The target is the Zn-finger domain of a CDGSH type-containing protein from Pedobacter.

Target sequence: MSKTKLTINSNGSVKIDGDFEIVDAQGNEYGLQGRTVLSICRCGLSANKPFCDGAHRGHFEHDAIAFELPPKKV

Starting antibody Fv, numbered sequentially along each chain: VH: EVQLVESGPGLVKPSETLSLTCTVSRFSYDFLYWTWIRQPPGKGLEWIGGINGAGVTDYSSWAKSRVTISVDTSKNQFSLKLSSVTAADTAVYYCARVDINPEDGSWHSDLWGQGTLVTVSS VL: DIQMTQSPSSLSASVGDRVTITCQSIKSDIGNYLGWYQQKPGKAPKLLIYEASSLQSGVPSRFSGSGSGTDFTLTISSLQPEDFATYYCAGDTYNSPEVTFGQGTKVEIK

All structures and binding outcomes here are computed predictions, not measurements.

## Variant 1: heavy 31 and 52, light 94 and 95

With heavy F31G/N52H and light Y94F/N95R, predicted binding is strongly disfavored relative to the starting design, which remains the incumbent.

In the incumbent, heavy Phe31 (CDR-H1) rests against target Asn48 and Phe51, and heavy Asn52 (CDR-H2) hydrogen-bonds to target Asp53 and the Leu45 backbone. In CDR-L3, light Tyr94 hydrogen-bonds to target Ser13, and light Asn95 pairs backbones with target Gly58. The swaps remove a ring and a hydroxyl and enlarge both asparagines. The variant cannot be placed reliably on the target, so its contacts are unknown and no single swap can be blamed.

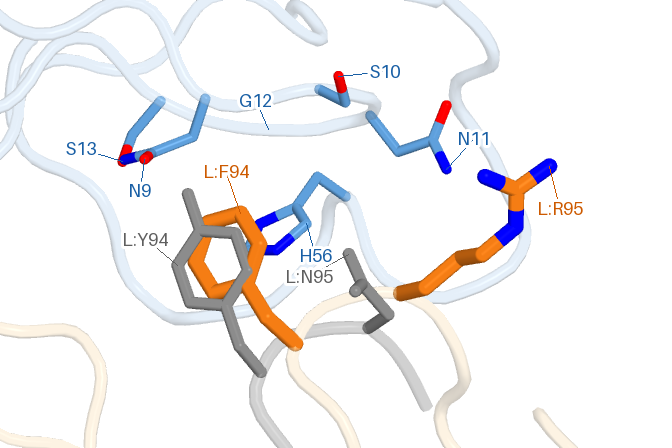
Light Y94F/N95R near target Asn9 to Ser13 and His56, with old side chains gray, new ones orange and target residues blue. Here and below, any dashes link polar atoms that lie close in one sampled model; a bond that most other predictions lack is treated as absent in the text.

## Variant 2: heavy 29, 30, 32 and 99

Following heavy Y29F/D30S/L32I/D99E, predicted binding is enhanced, and this variant becomes the incumbent.

In CDR-H1, heavy Tyr29 only grazes target Asn48, whereas Phe29 reaches it with a backbone hydrogen bond. Heavy 30 stays at the fringe of that residue, and heavy 32 and 99 (CDR-H3) have no lasting target contact before or after. The loop may sit better against the target, but the credit belongs to the swaps as a group.

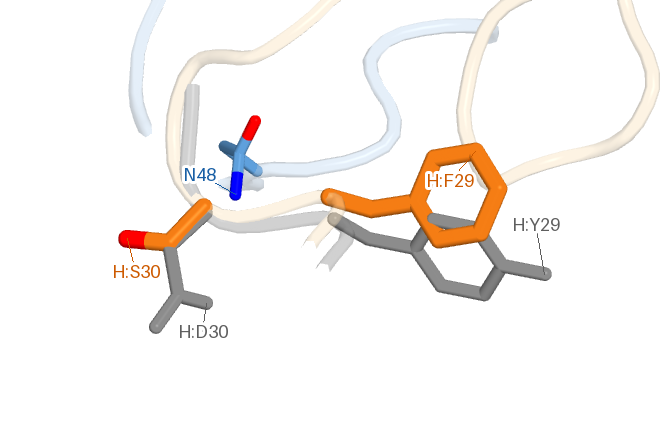
Heavy Y29F/D30S beside target Asn48.

## Variant 3: heavy 30

Per the model, binding after heavy S30R moves downward, so Ser30 stays.

Serine and arginine both merely brush target Asn48, so the long, charged side chain adds nothing there. Elsewhere, heavy Asn52 loses its hydrogen bond to target Asp53, and heavy Pro102 comes away from target Leu38. The cost is probably indirect, through a shift in how the loops sit.

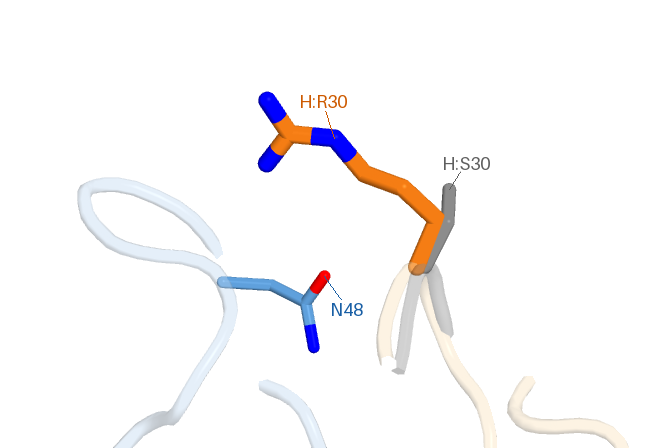
Heavy S30R beside target Asn48.

## Variant 4: light 94

With light Y94N, the binder is expected to bind less tightly, and the incumbent keeps Tyr94.

The tyrosine lies against target Asn9, Gly12 and His56, and hydrogen-bonds to both the side chain and backbone of Ser13. Asparagine keeps the backbone bond to His56 and adds a side-chain bond to it, but gives up the packing and Ser13. Light Thr93 gains a backbone bond to target Arg57, while the heavy Asn52 bond to Asp53 and heavy Pro102 packing on Leu38 disappear. A short amide seems unable to replace a ring that covers this surface and carries a hydroxyl to its far side.

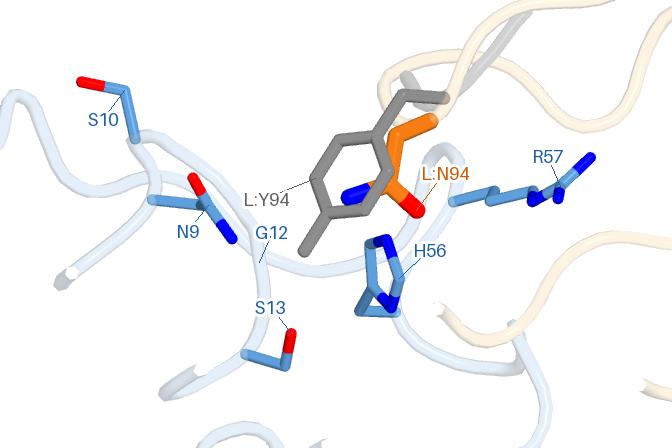
Light Y94N with target Asn9, Ser10, Gly12, Ser13, His56 and Arg57.

## Variant 5: heavy 29

Heavy F29L is expected to weaken binding and is dropped.

Leu29 makes only glancing contact with target Asn48, losing the backbone hydrogen bond of Phe29. Because the bond comes from the main chain, the side chain presumably acts by positioning CDR-H1. A ring alone does not guarantee it, since the starting Tyr29 also lacks the bond.

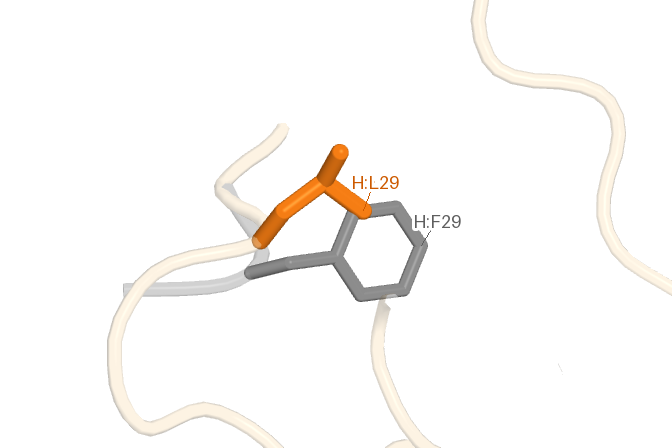
Heavy F29L, with no target residue near enough to draw.

## Variant 6: heavy 104 and 106, light 95 and 97

Heavy D104H/S106V with light N95S/P97R is predicted to be strongly affinity-reducing, and the incumbent stands.

Heavy 104 and 106, in CDR-H3, remain marginal to target Ser39 and Arg57, respectively. Light Ser95 loses the backbone pairing with target Gly58. Light Arg97 lies against target Arg57, as the proline does, and adds a hydrogen bond to the Gly54 backbone. Light Thr93 also gains a backbone bond to Arg57. Losing proline's rigidity and putting a positive charge beside Arg57 could both hurt, but the swaps are not tested separately.

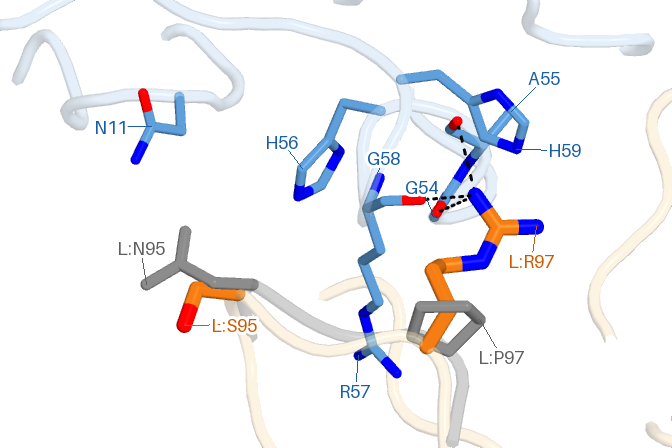
Light P97R/N95S with target Asn11 and Gly54 to His59.

## Variant 7: heavy 54

For the binder carrying heavy A54L, predicted association is about on par with the incumbent, which keeps Ala54.

Either side chain at this CDR-H2 position rests on target Ala47. Leucine finds no further partner, suggesting room for bulk but little reward for it.

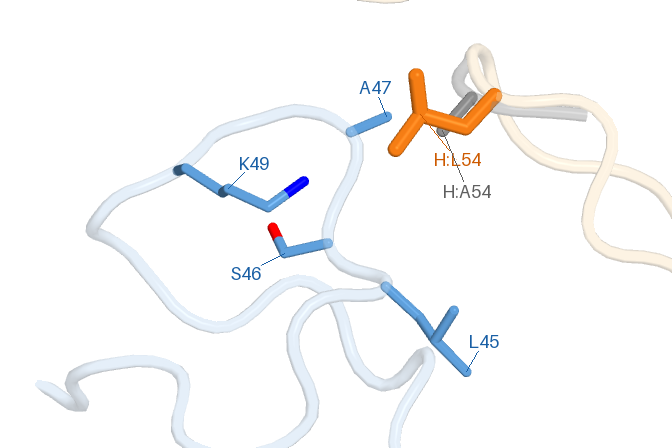
Heavy A54L with target Leu45, Ser46, Ala47 and Lys49.

## Variant 8: heavy 107

Following heavy W107Y, predicted binding is reduced, so Trp107 is retained.

In CDR-H3, the tryptophan packs against target Gly54 and Arg57 and hydrogen-bonds to the Asp53 backbone. Tyrosine preserves the packing but not the bond. Heavy Asn52 also lets go of target Ala47 and Asp53, and heavy Pro102 of Leu38, although heavy Phe31 now touches Asp53. The indole NH likely supplies a donor in a position that tyrosine's hydroxyl cannot match.

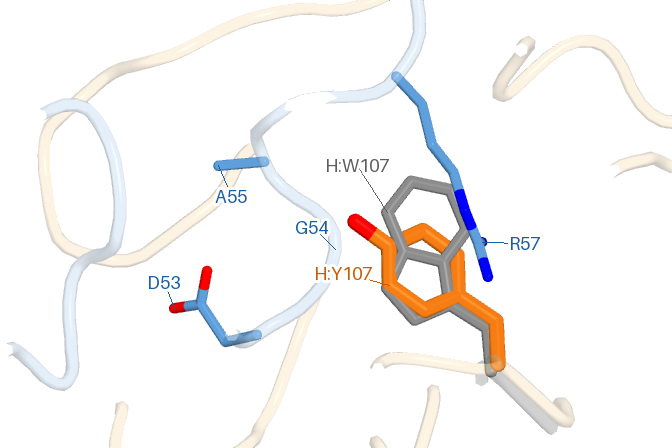
Heavy W107Y with target Asp53, Gly54, Ala55 and Arg57.

## Variant 9: heavy 33

Per the model, binding after heavy Y33R moves upward, and this variant becomes the incumbent.

Neither residue at this CDR-H1 position holds a persistent contact with the target. The changes appear in CDR-L3, where light Thr93 gains a backbone hydrogen bond to target Arg57 and light Asn95 loses its bond to Gly58. That Thr93 bond also appears in variants 4 and 6, so the contacts do not explain the gain. An effect on loop support or overall charge is possible.

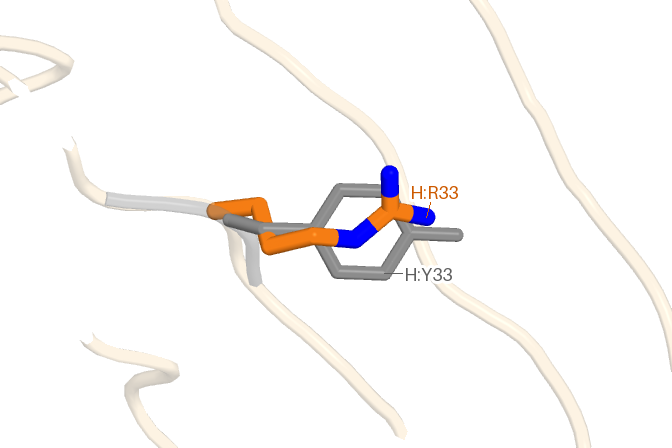
Heavy Y33R, with no target residue near enough to draw.

## Variant 10: heavy 29, 32 and 104, light 95

With heavy F29Y/I32T/D104S and light N95S, the binder is expected to bind less tightly, and none of these swaps is kept.

Heavy Tyr29 retains the backbone bond to target Asn48 here, so that bond does not require phenylalanine. Heavy 32 and 104 still only skim target Asn48 and Ser39, respectively. Light Ser95 gives up faint contacts with target Ser10 and Asn11 but stays near Arg57 and Gly58. These small differences leave the decline unexplained.

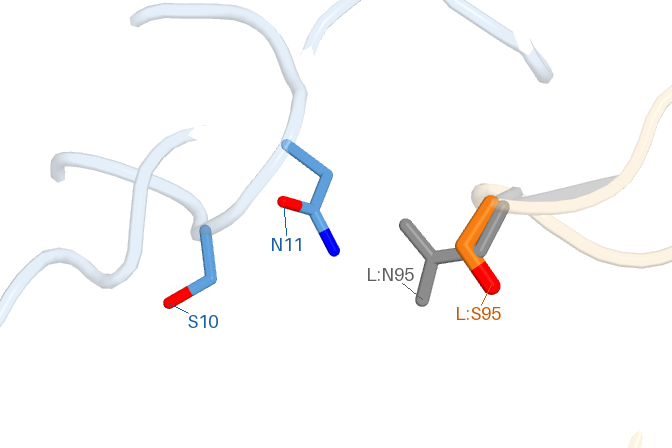
Light N95S near target Ser10 and Asn11.

## Variant 11: light 53

Light S53T is expected to leave binding about as is, and Ser53 stays.

This CDR-L2 position does not engage the target with either side chain, so the extra methyl group plausibly has nothing to act on.

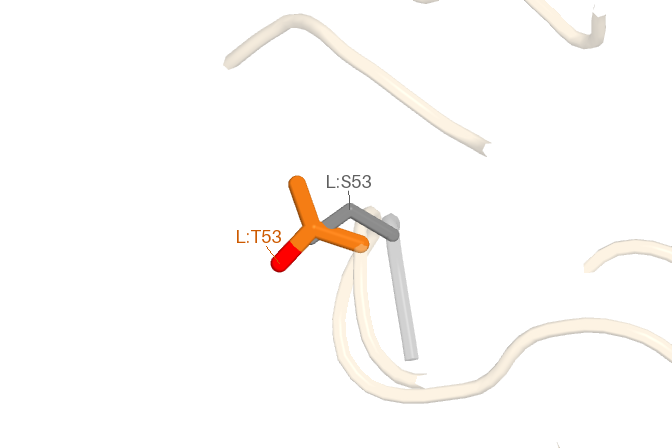
Light S53T, with no target residue near enough to draw.

## Variant 12: heavy 52, 57 and 102, light 96

Heavy N52G/T57S/P102R with light S96I is predicted to be strongly affinity-reducing, leaving the incumbent in place.

In CDR-H2, Gly52 abandons the asparagine's contacts with target Leu45, Ala47 and Asp53, and Ser57 loses the backbone bond to target His59. In CDR-H3, Arg102 keeps the backbone pairing with target Ser39 and still lies against Arg35, but now brings like charges together and no longer packs on Leu38. Light 96 remains peripheral to target Arg57.

The losses spread: heavy Val56 leaves target Leu45, and heavy Trp107 loses its hold on Asp53 and Gly54, while light Pro97 gains contact with Gly58. Missing hydrogen bonds and charge repulsion probably both contribute, in unknown shares.

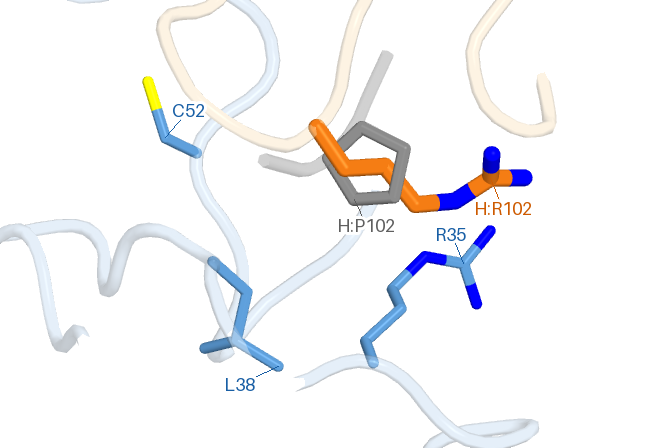
Heavy P102R with target Arg35, Leu38 and Cys52.

## Variant 13: heavy 52

For the binder carrying heavy N52D, predicted association is disfavored relative to the incumbent, which keeps Asn52.

Aspartate has nearly the shape of asparagine, but lacks its side-chain hydrogen-bond donor and puts a negative charge next to target Asp53. The bonds to Asp53 and the Leu45 backbone vanish, along with the packing on Ala47. Nearby, heavy Val56 loses target Leu45 and heavy Thr57 its bond to His59. New contacts from light Tyr33 to target Arg57 and light Asn95 to Gly58 evidently do not compensate. This site appears to want a neutral donor.

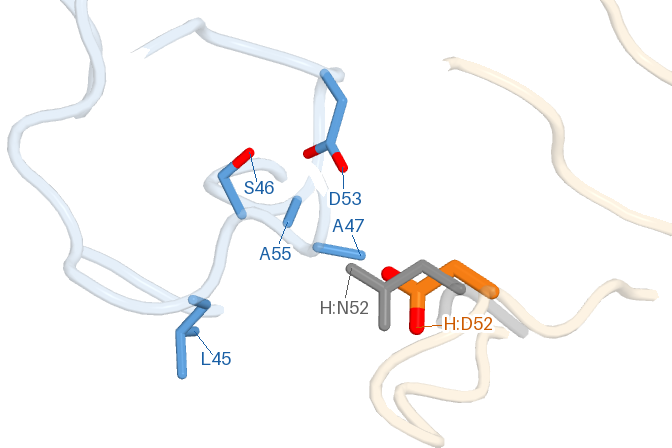
Heavy N52D with target Leu45, Ser46, Ala47, Asp53 and Ala55.

## Variant 14: light 93

Following light T93W, predicted binding is essentially unaltered, and Thr93 stays.

Both residues hydrogen-bond to target Arg57 through the CDR-L3 backbone. The indole adds no contact, which suggests that the main chain does the work here.

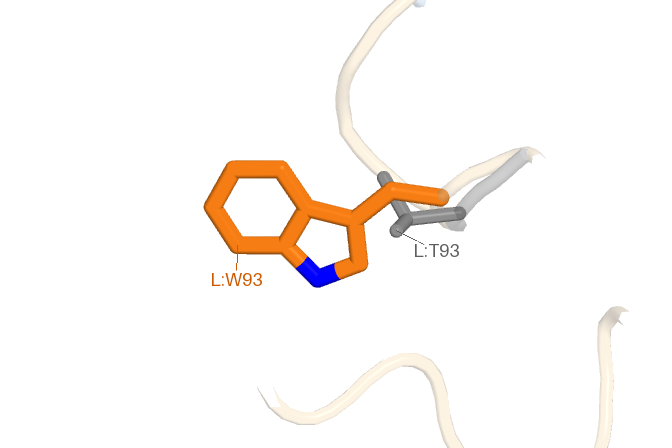
Light T93W, with no target residue near enough to draw.

## Variant 15: heavy 105

Per the model, binding after heavy G105A moves neither clearly up nor down, so Gly105 stays.

Alanine preserves the CDR-H3 backbone bond to target Arg57 and adds packing against Cys52. Light Ser96 gains a backbone bond to Arg57, while heavy Pro102 loses target Leu38. The gains and the loss may roughly cancel.

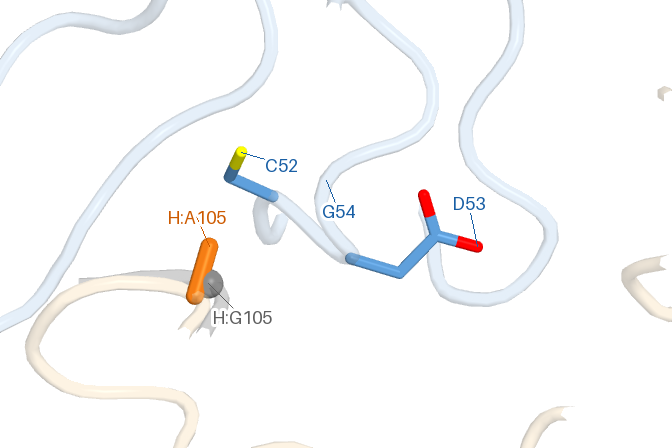
Heavy G105A with target Cys52, Asp53 and Gly54.

## The final design

The best design is variant 9, carrying heavy Y29F/D30S/L32I/Y33R/D99E and the original light chain. It is predicted to bind far better than the start, with moderate confidence in the modelled interface.

Final sequence: VH: EVQLVESGPGLVKPSETLSLTCTVSRFSFSFIRWTWIRQPPGKGLEWIGGINGAGVTDYSSWAKSRVTISVDTSKNQFSLKLSSVTAADTAVYYCARVEINPEDGSWHSDLWGQGTLVTVSS VL: DIQMTQSPSSLSASVGDRVTITCQSIKSDIGNYLGWYQQKPGKAPKLLIYEASSLQSGVPSRFSGSGSGTDFTLTISSLQPEDFATYYCAGDTYNSPEVTFGQGTKVEIK

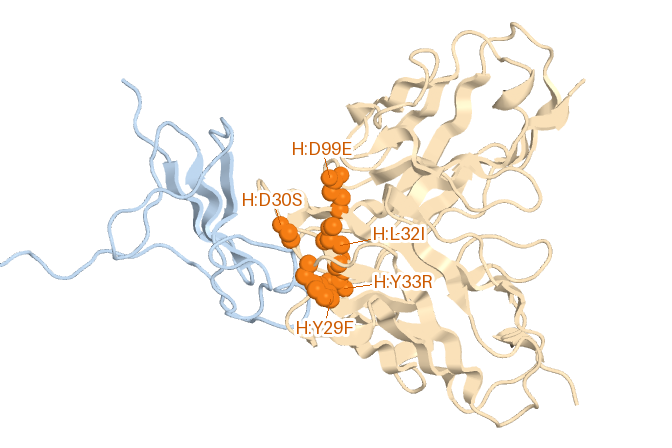
The final complex, with the target pale blue, the binder pale orange and side chains that differ from the start as orange spheres.

## What the predictions favor

Around target Asp53, the predictions favor neutral hydrogen-bond donors: the amide of heavy Asn52 and the indole of heavy Trp107. At target Asn9, Gly12, Ser13 and His56, they favor the ring and hydroxyl of light Tyr94. Single swaps support each of these choices.

Other preferences are inferred from the modelled contacts. Target Arg35 and Arg57 take acidic partners, heavy Glu103 and light Asp92. Nonpolar packing comes from heavy Phe31 on target Asn48 and Phe51, heavy Val56 on Leu45 and His59, heavy Ile100 on Asp53, heavy Pro102 on Arg35 and Leu38, and light Pro97 on Arg57. Heavy Thr57 and Asp58 hydrogen-bond to target His59.

The predicted gains come from positions with little direct contact, mostly in CDR-H1, where Phe29 is preferred to leucine, Ser30 to arginine and Arg33 to tyrosine. Extra bulk at heavy 54 or 105, or light 53 or 93, is tolerated without clear benefit. The predictions argue against negative charge beside target Asp53, against smaller replacements for light Tyr94 or heavy Trp107 and, less certainly, against exchanging the interface prolines for arginines next to target Arg35 and Arg57.